# Designing an antibody Fv against a DUF3343 protein

The target is a DUF3343 domain-containing protein from a Planctomycetota bacterium, possibly just one domain of it: MSHKAGVLLVFQSIHQVLAAEKVLVEGGVSSDLVPVPKEVSPNCGMAIVIAAGDRARALALLERTPPLRMMEDWAP

The starting binder is an antibody Fv: VH: EVQLLESGGGLVQPGGSLRLSCAASGFTYNIINSAWVRQAPGKGLEWVSLLKAKDGRKYYADSVKGRFTISRDNSKNTLFLQMNRLRVEDTAVYFCVRIGSSSSYPMTLWGRGTLVTVSS VL: DIQMTQSPSTLSASVGDRVTMTCRASQTIYDFLAWYQQKPGKAPKLLIYQADTLASGIPSRFSGSGSGTEFTLTISSLQPDDVATYYCQQYLRRYTFGLGTKVEIK

The two are predicted to dock like this:
């Protein structure tokens, strides 16, 4: 299985994760909701993974709901 | 050779149905996003529908939402557009398109198109 | 929806001329802009994506520029084979095409 390079989008709350997912889905960006450890997201146990090729478009779509943090080359 | 071949166009009365097919060769639909774009005679291009390969999500232009359904049959490597409750304004050449290998690319490969005429 | 406005609607020029056409988006689309060429009776063909990146197999006389809301397609030296209608398309949010610029030889 080839390693999938991904981008993890971390938000401050589950509310923000769900709002961001809605924006990405409406914009046609495929995304996965994934559980993450407290070290990655102290206030929320969930984050969003997108394909690396979607990074620029996802960030453009999320200008009104920006992630708190973004982690490149994410692999679970 | 990478090719897209549409079929299923024809003449239909308003309220009728048609199913368009698009056979792909040289790539597989299960890993590549695909779409339908139409062009009314003498008019510009209008995106109709998108099928995302990764998550299977389907997207529709407002003008066709609820009437058209995009789908694929991976065993036949074929994309479909089921068109129901057709209207005169749906008259167009319908193009099957491939989105680039990255989801951030536009429409990189177009079929030759198939004509749908909706008239009494 | 993001509206795309192309100008001019028709452009007449001589072989060898530098021709320029424009595309404006109703809101920022960053660089998520593509250009297509369509000849009568044929399917569109991708010329440029990401506003300024030339697609594979497209002659270098075609170039694109712009970002945000204003974009330009330039043909540095018009050839007879370039007679066609040119469409811009945003692909940030779904897909929206401009109405096209028809290029003719005088």
């Amino acid at each position: 299985m080839s390693h999938k390079a991904g981008v993890l989008l971390v938000f401050q709350s589950i509310h923000q994760v769900l709002a961001a997912e809605k924006v990405l889905v409406e914009g046609g960006v495929s995304s996965d909701l994934v559980p993450v450890p407290k070290e990655v997201s102290p206030n929320c146990g969930m984050a969003i993974v997108i394909a690396a090729g979607d990074r620029a478009r996802a960030l453009a779509l999320l200008e009104r709901t920006p992630p708190l943090r973004m982690m490149e080359d994410w692999a679970p | 050779e990478v090719q897209l071949l549409e079929s299923g166009g024809g003449l239909v009365q308003p309220g009728g149905s048609l199913r368009l097919s698009c056979a792909a060769s040289g790539f597989t639909y299960n890993i590549i996003n695909s779409a339908w774009v139409r062009q009314a005679p003498g008019k510009g291009l209008e995106w109709v529908s998108l099928l995302k390969a990764k998550d299977g999500r389907k997207y529709y232009a407002d003008s066709v939402k609820g009437r058209f359904t995009i789908s694929r049959d991976n065993s036949k490597n074929t994309l479909f557009l089921q068109m129901n409750r057709l209207r005169v304004e749906d008259t167009a050449v319908y193009f099957c398109v491939r989105i680039g290998s990255s989801s951030s690319y536009p429409m990189t490969l177009w079929g030759r198109g198939t004509l749908v005429t909706v008239s009494s | 929806d993001i509206q795309m406005t192309q100008s001019p609607s028709t452009l007449s020029a001589s072989v060898g001329d530098r021709v320029t056409m424009t595309c404006r988006a109703s809101q920022t689309i960053y660089d998520f802009l593509a250009w297509y060429q369509q000849k009568p009776g044929k399917a569109p063909k991708l010329l440029i994506y990401q506003a300024d990146t030339l697609a594979s197999g497209i002659p270098s006389r075609f170039s694109g520029s712009g970002s945000g809301t204003e974009f330009t397609l330039t043909i540095s030296s018009l050839q007879p084979d370039d007679v066609a209608t040119y469409y811009c398309q945003q692909y940030l949010r779904r897909y929206t095409f401009g109405l096209g610029t028809k290029v003719e030889i005088k």

The site has two parts. One runs from the helical Val25, Glu26 and Gly27 through a loop (Gly28 to Ser30) to Asp32 on a strand. The other is a helix bearing Gly53, Asp54, Ala56, Arg57, Ala60 and Leu61, followed by Glu63 in a loop.

Binder residues carry H: or L: for the heavy or light chain, and target residues have no prefix, so H:Arg57 and Arg57 are different residues. Numbering is sequential along each chain, not by an antibody scheme. Every structure and outcome here is a model prediction, not a measurement. Each design is compared with the parent sequence, the best one so far.

## The heavy-chain loops

The variant combining H:R57H, H:S102F and H:S104D is predicted to bind worse and is dropped. In the parent, H:Arg57 of CDR-H2 rests against Val25, while both CDR-H3 serines graze Gly53. The variant has no reliable pose. An aspartate near Asp54 could be repelled, but no single mutation can be blamed.

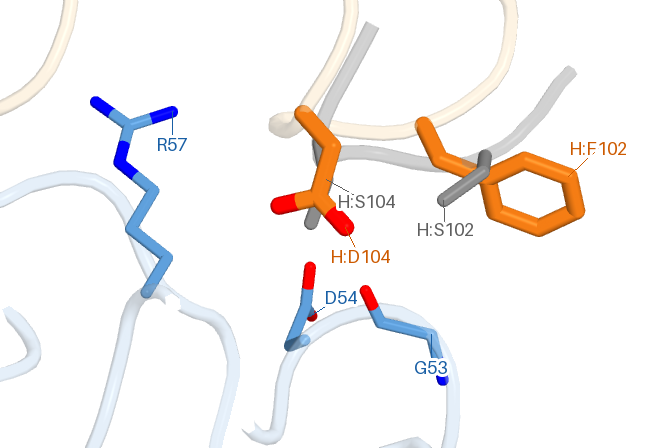
H:S104D and H:S102F near Gly53, Asp54 and Arg57, with old side chains gray, new ones orange and target residues blue. Dashes in these pictures mark polar contacts in a single prediction; the discussion ignores those that don't recur across predictions.

H:S103G probably impairs binding, according to the model, and is set aside. This CDR-H3 serine hydrogen-bonds to Asp54, and the glycine variant cannot be placed with confidence. Losing the hydroxyl may remove an anchor that this version of the loop needs.

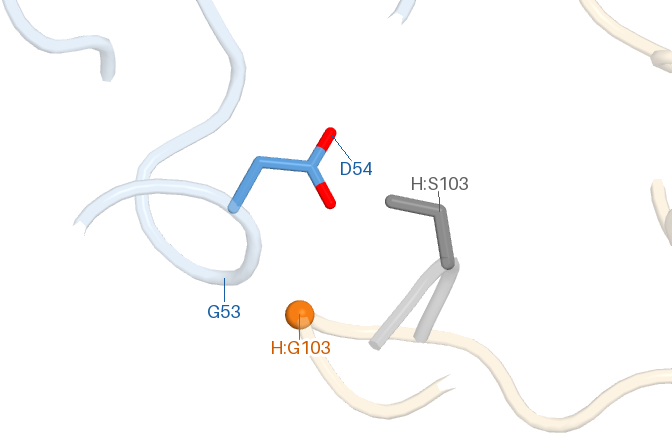
H:S103G near Gly53 and Asp54, with the variant laid onto the earlier design's pose.

## Glu63 and the Gly28 loop

What L:T28R does to predicted binding is improve it, and this design becomes the parent. The CDR-L1 threonine has no lasting target contact, whereas the longer arginine just reaches Glu63. The contact is light, so attraction between opposite charges is a plausible explanation.

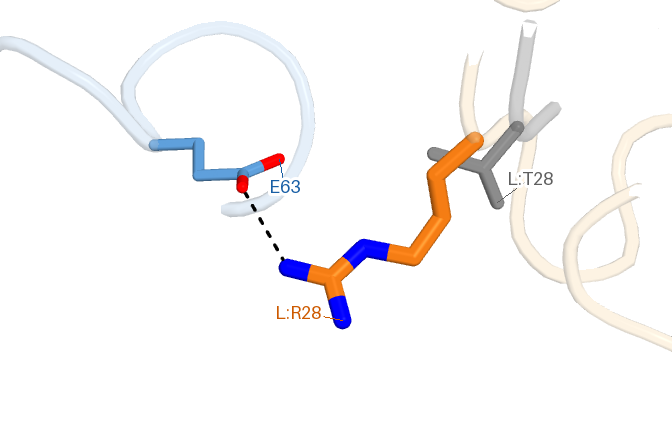
L:T28R beside Glu63.

The H:K52Q variant is predicted to bind better and is kept. In CDR-H2, the lysine lies against Gly28 and hydrogen-bonds to its backbone, but also puts a positive charge near the target's Arg57. Glutamine stays against Gly28 and hydrogen-bonds to Ser30, while H:Ser104 gains contact with Arg57. The neutral amide likely preserves polar bonding without the repulsion.

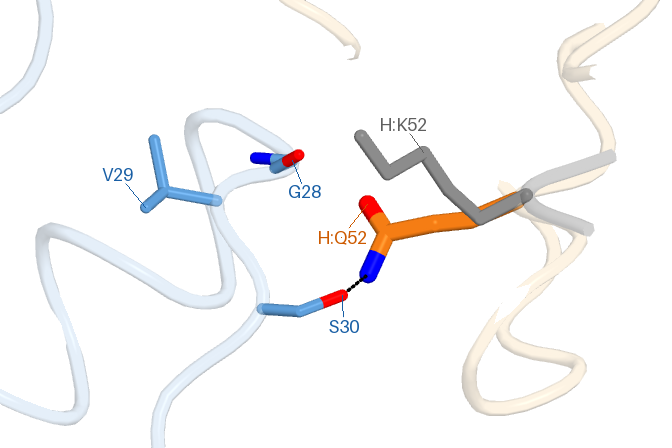
H:K52Q with Gly28, Val29 and Ser30.

## The aromatic contacts

L:F32D probably impairs binding severely in the model and is rejected. The CDR-L1 phenylalanine lies across Ala56 and Arg57, and with aspartate there is no dependable pose. Although a negative charge might seem a good match for Arg57, this spot appears to need a broad nonpolar surface.

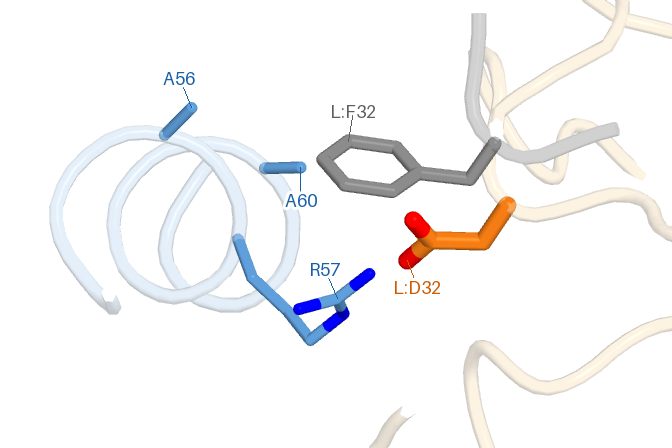
L:F32D with Ala56, Arg57 and Ala60.

What H:Y59R does to predicted binding is reduce it sharply, so the parent stands. This CDR-H2 tyrosine hydrogen-bonds to the Val25 backbone and nestles against Val25 and Gly28. The arginine variant finds no convincing pose. A flexible, charged side chain presumably cannot replace a rigid ring that both covers the surface and positions a hydroxyl.

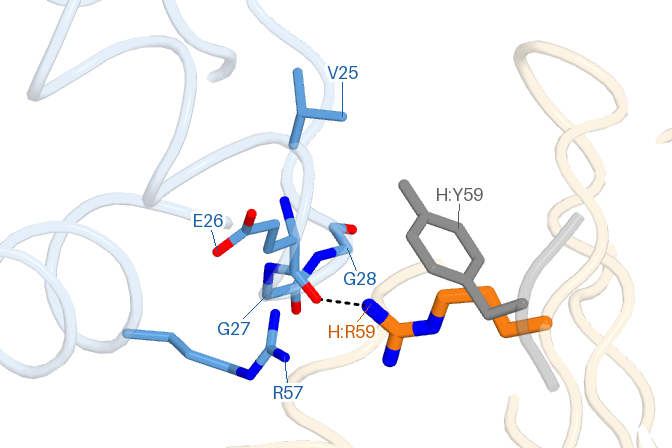
H:Y59R with Val25 to Gly28 and Arg57.

The L:Y30S variant is predicted to bind worse and is dropped. The CDR-L1 tyrosine covers Ala60 and hydrogen-bonds to Glu63. Serine only brushes Ala60 and seems too short to reach Glu63. L:Leu92 picks up contact with Ala60, apparently without making up the loss in this parent.

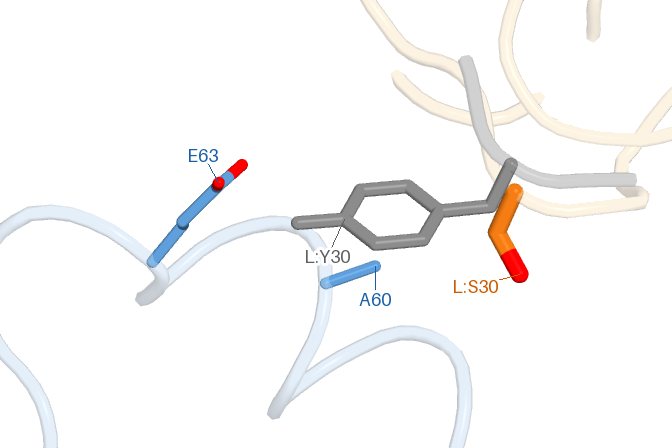
L:Y30S with Ala60 and Glu63.

## CDR-H3 and CDR-L3

Together, H:S103G, L:Y91D and L:R94L probably improve binding, the model suggests, and all are carried forward. In CDR-L3, L:Tyr91 hardly meets Arg57, whereas aspartate forms a salt bridge and a backbone hydrogen bond with it. L:Arg94 gives up a hydrogen bond to the Glu26 backbone, and leucine sits lightly against Glu26 and Gly27. H:Ser103, by now bonded to Arg57 and the Gly28 backbone, becomes a glycine that skims Gly53 and Arg57.

The surroundings rearrange too. H:Ser102 and H:Ser104 lose hydrogen bonds to Asp54, and H:Gln52 loses its packing against Gly28. H:Tyr105 now bonds to Asp54 and leans on Arg57, while L:Leu92 gains contact with Ala60. The salt bridge is an appealing explanation, but nothing isolates it. H:S103G lost on its own earlier, so it either suits this new setting or is outweighed by its companions.

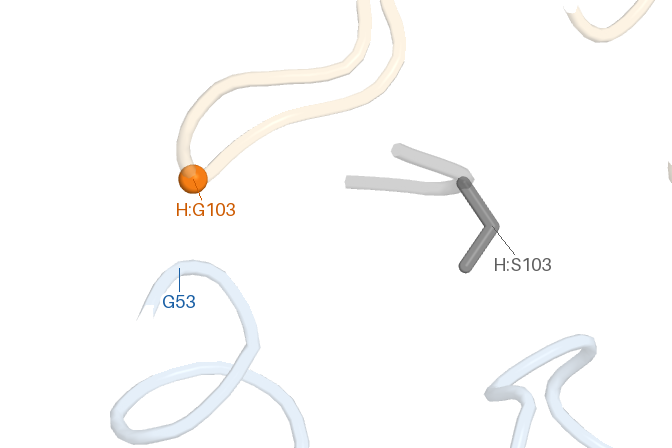
H:S103G near Gly53, with the old binder laid onto the new pose.

What H:P106A does to predicted binding is improve it, giving a new parent. Neither residue makes steady contact with the target, but neighboring H:Tyr105 now packs against Asp54. Removing proline's backbone constraint may let CDR-H3 seat that tyrosine better.

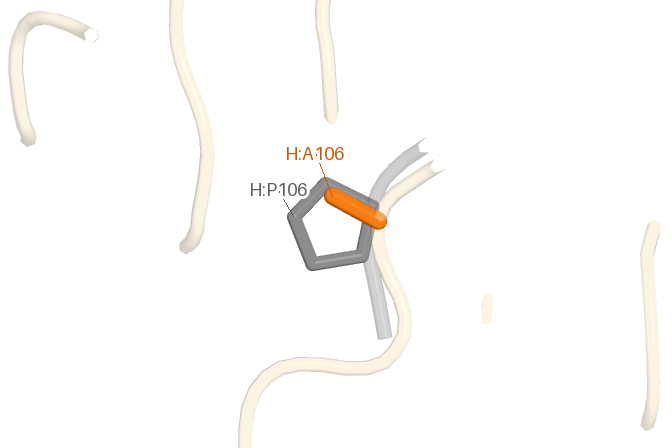
H:P106A, with no target residue close enough to be drawn.

The H:S102Y variant shows no real gain or loss in predicted binding, so serine stays. Tyrosine turns a glancing contact with Gly53 into fuller packing. The contacts do not explain why this brings no benefit.

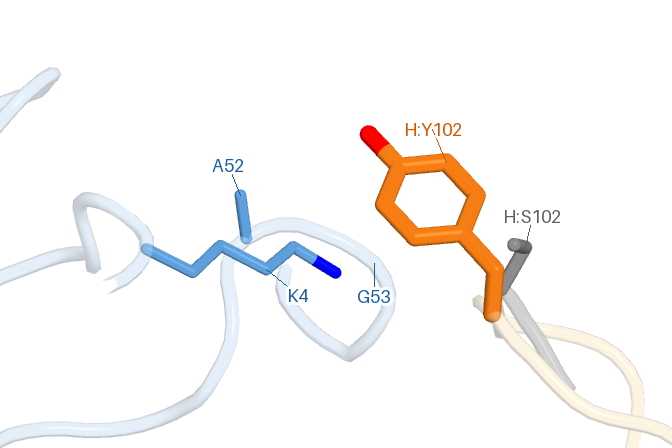
H:S102Y with Lys4, Ala52 and Gly53.

L:L94A probably impairs binding in the model and is discarded. Leucine lightly touches Glu26, Gly27 and Gly28, while alanine makes no lasting contact. Even this modest coverage of the helix end seems useful.

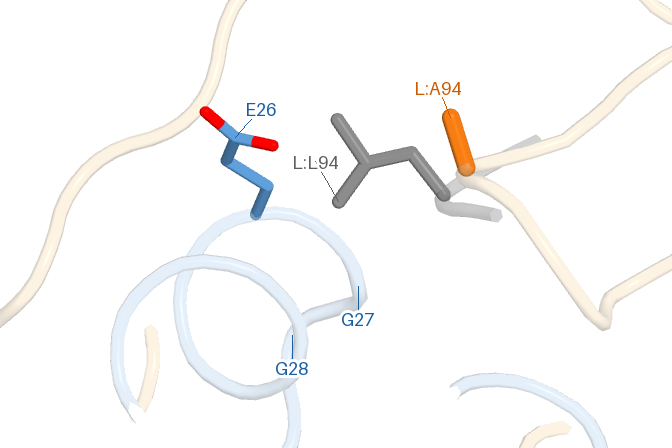
L:L94A with Glu26, Gly27 and Gly28.

What H:Y105W, L:Y30I and L:L94F jointly do to predicted binding is reduce it, and none is kept. Tryptophan packs against Gly28 and Arg57 but gives up tyrosine's hydrogen bond and packing with Asp54. Isoleucine still covers Ala60 but cannot bond to Glu63. Phenylalanine presses more fully against Glu26 through Gly28.

Arg57 gains a hydrogen bond from the L:Leu92 backbone, but loses one from the H:Gly103 backbone, along with the L:Asp91 salt bridge. Added packing seems a poor trade for these polar contacts, though the mutations cannot be judged separately.

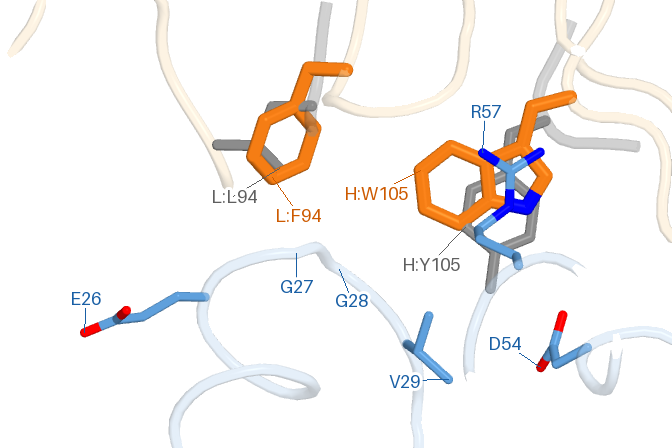
H:Y105W and L:L94F with Glu26 to Val29, Asp54 and Arg57.

## Side chains along the two helices

The L:Y30S variant, now made in the current parent, is predicted to bind about equally well and is not adopted. As before, the Glu63 hydrogen bond disappears and Ala60 is only brushed. The local contacts do not explain the different outcome; perhaps the reworked interface depends less on this tyrosine.

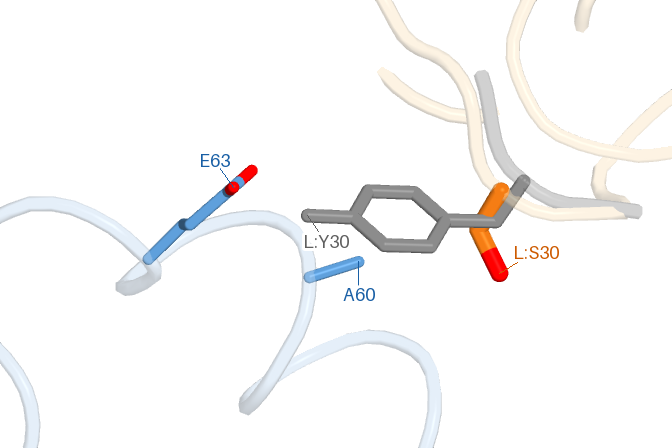
L:Y30S with Ala60 and Glu63.

H:R57Y probably makes little difference to binding, by the model's estimate, so arginine remains. Both side chains rest against Val25. This suggests that the contact relies on nonpolar surface, which either arginine's stalk or a ring can supply.

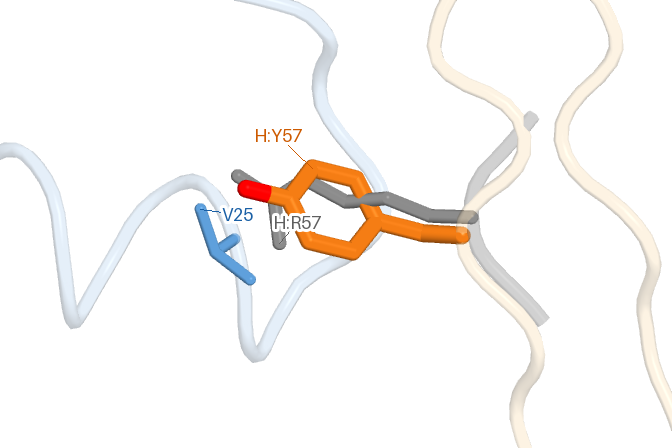
H:R57Y beside Val25.

What L:F32Q does to predicted binding is reduce it greatly, and it is rejected. The ring over Ala56 and Arg57 is gone, and no trustworthy pose emerges. Since neutral glutamine fares badly just as aspartate did, the likely cause is the missing ring rather than an added charge.

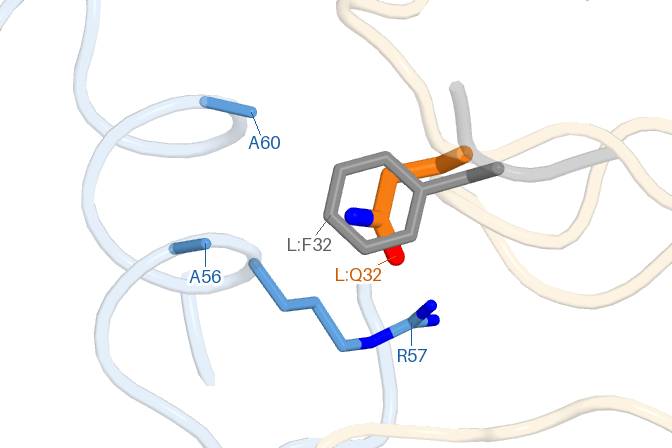
L:F32Q with Ala56, Arg57 and Ala60.

## The complex as a whole

The best design carries H:K52Q, H:S103G, H:P106A, L:T28R, L:Y91D and L:R94L. It has a confidently modelled interface and is predicted to bind far better than the start.

Its sequence is: VH: EVQLLESGGGLVQPGGSLRLSCAASGFTYNIINSAWVRQAPGKGLEWVSLLQAKDGRKYYADSVKGRFTISRDNSKNTLFLQMNRLRVEDTAVYFCVRIGSSGSYAMTLWGRGTLVTVSS VL: DIQMTQSPSTLSASVGDRVTMTCRASQRIYDFLAWYQQKPGKAPKLLIYQADTLASGIPSRFSGSGSGTEFTLTISSLQPDDVATYYCQQDLRLYTFGLGTKVEIK

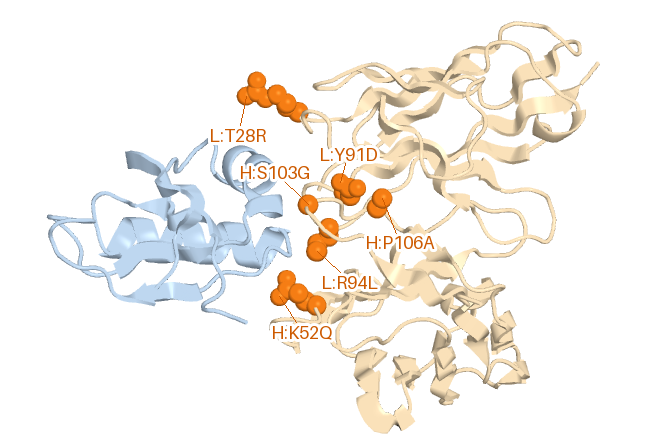
The whole final complex, with the target pale blue, the binder pale orange and side chains that differ from the start as orange spheres.

## What this target wants

The predictions favor a binder that surrounds the target's Arg57. L:Phe32 and H:Tyr105 pack against it, L:Asp91 pairs with its charge, and the H:Gly103 backbone hydrogen-bonds to it. H:Tyr105 also bonds to Asp54, and alanine is preferred to proline next door at H:106. Farther along, L:Leu92 covers Ala60 and Leu61, L:Arg93 rests on Leu61, and Glu63 takes a salt bridge from L:Arg28 and a hydrogen bond from L:Tyr30.

On the other side, they favor tyrosine at H:59 against Val25 and Gly28, and neutral glutamine at H:52, which in the best design bonds to the Gly28 backbone. H:Asp55 bonds to Ser30, and leucine is preferred to alanine at L:94. There is some latitude at H:57 and H:102, and, depending on the background, at L:30.

Above all, the predictions argue against replacing L:Phe32 with a polar side chain or H:Tyr59 with arginine. They also discourage lysine at H:52, close to Arg57, and, more tentatively, trading the polar contacts to Asp54 and Arg57 for extra bulk.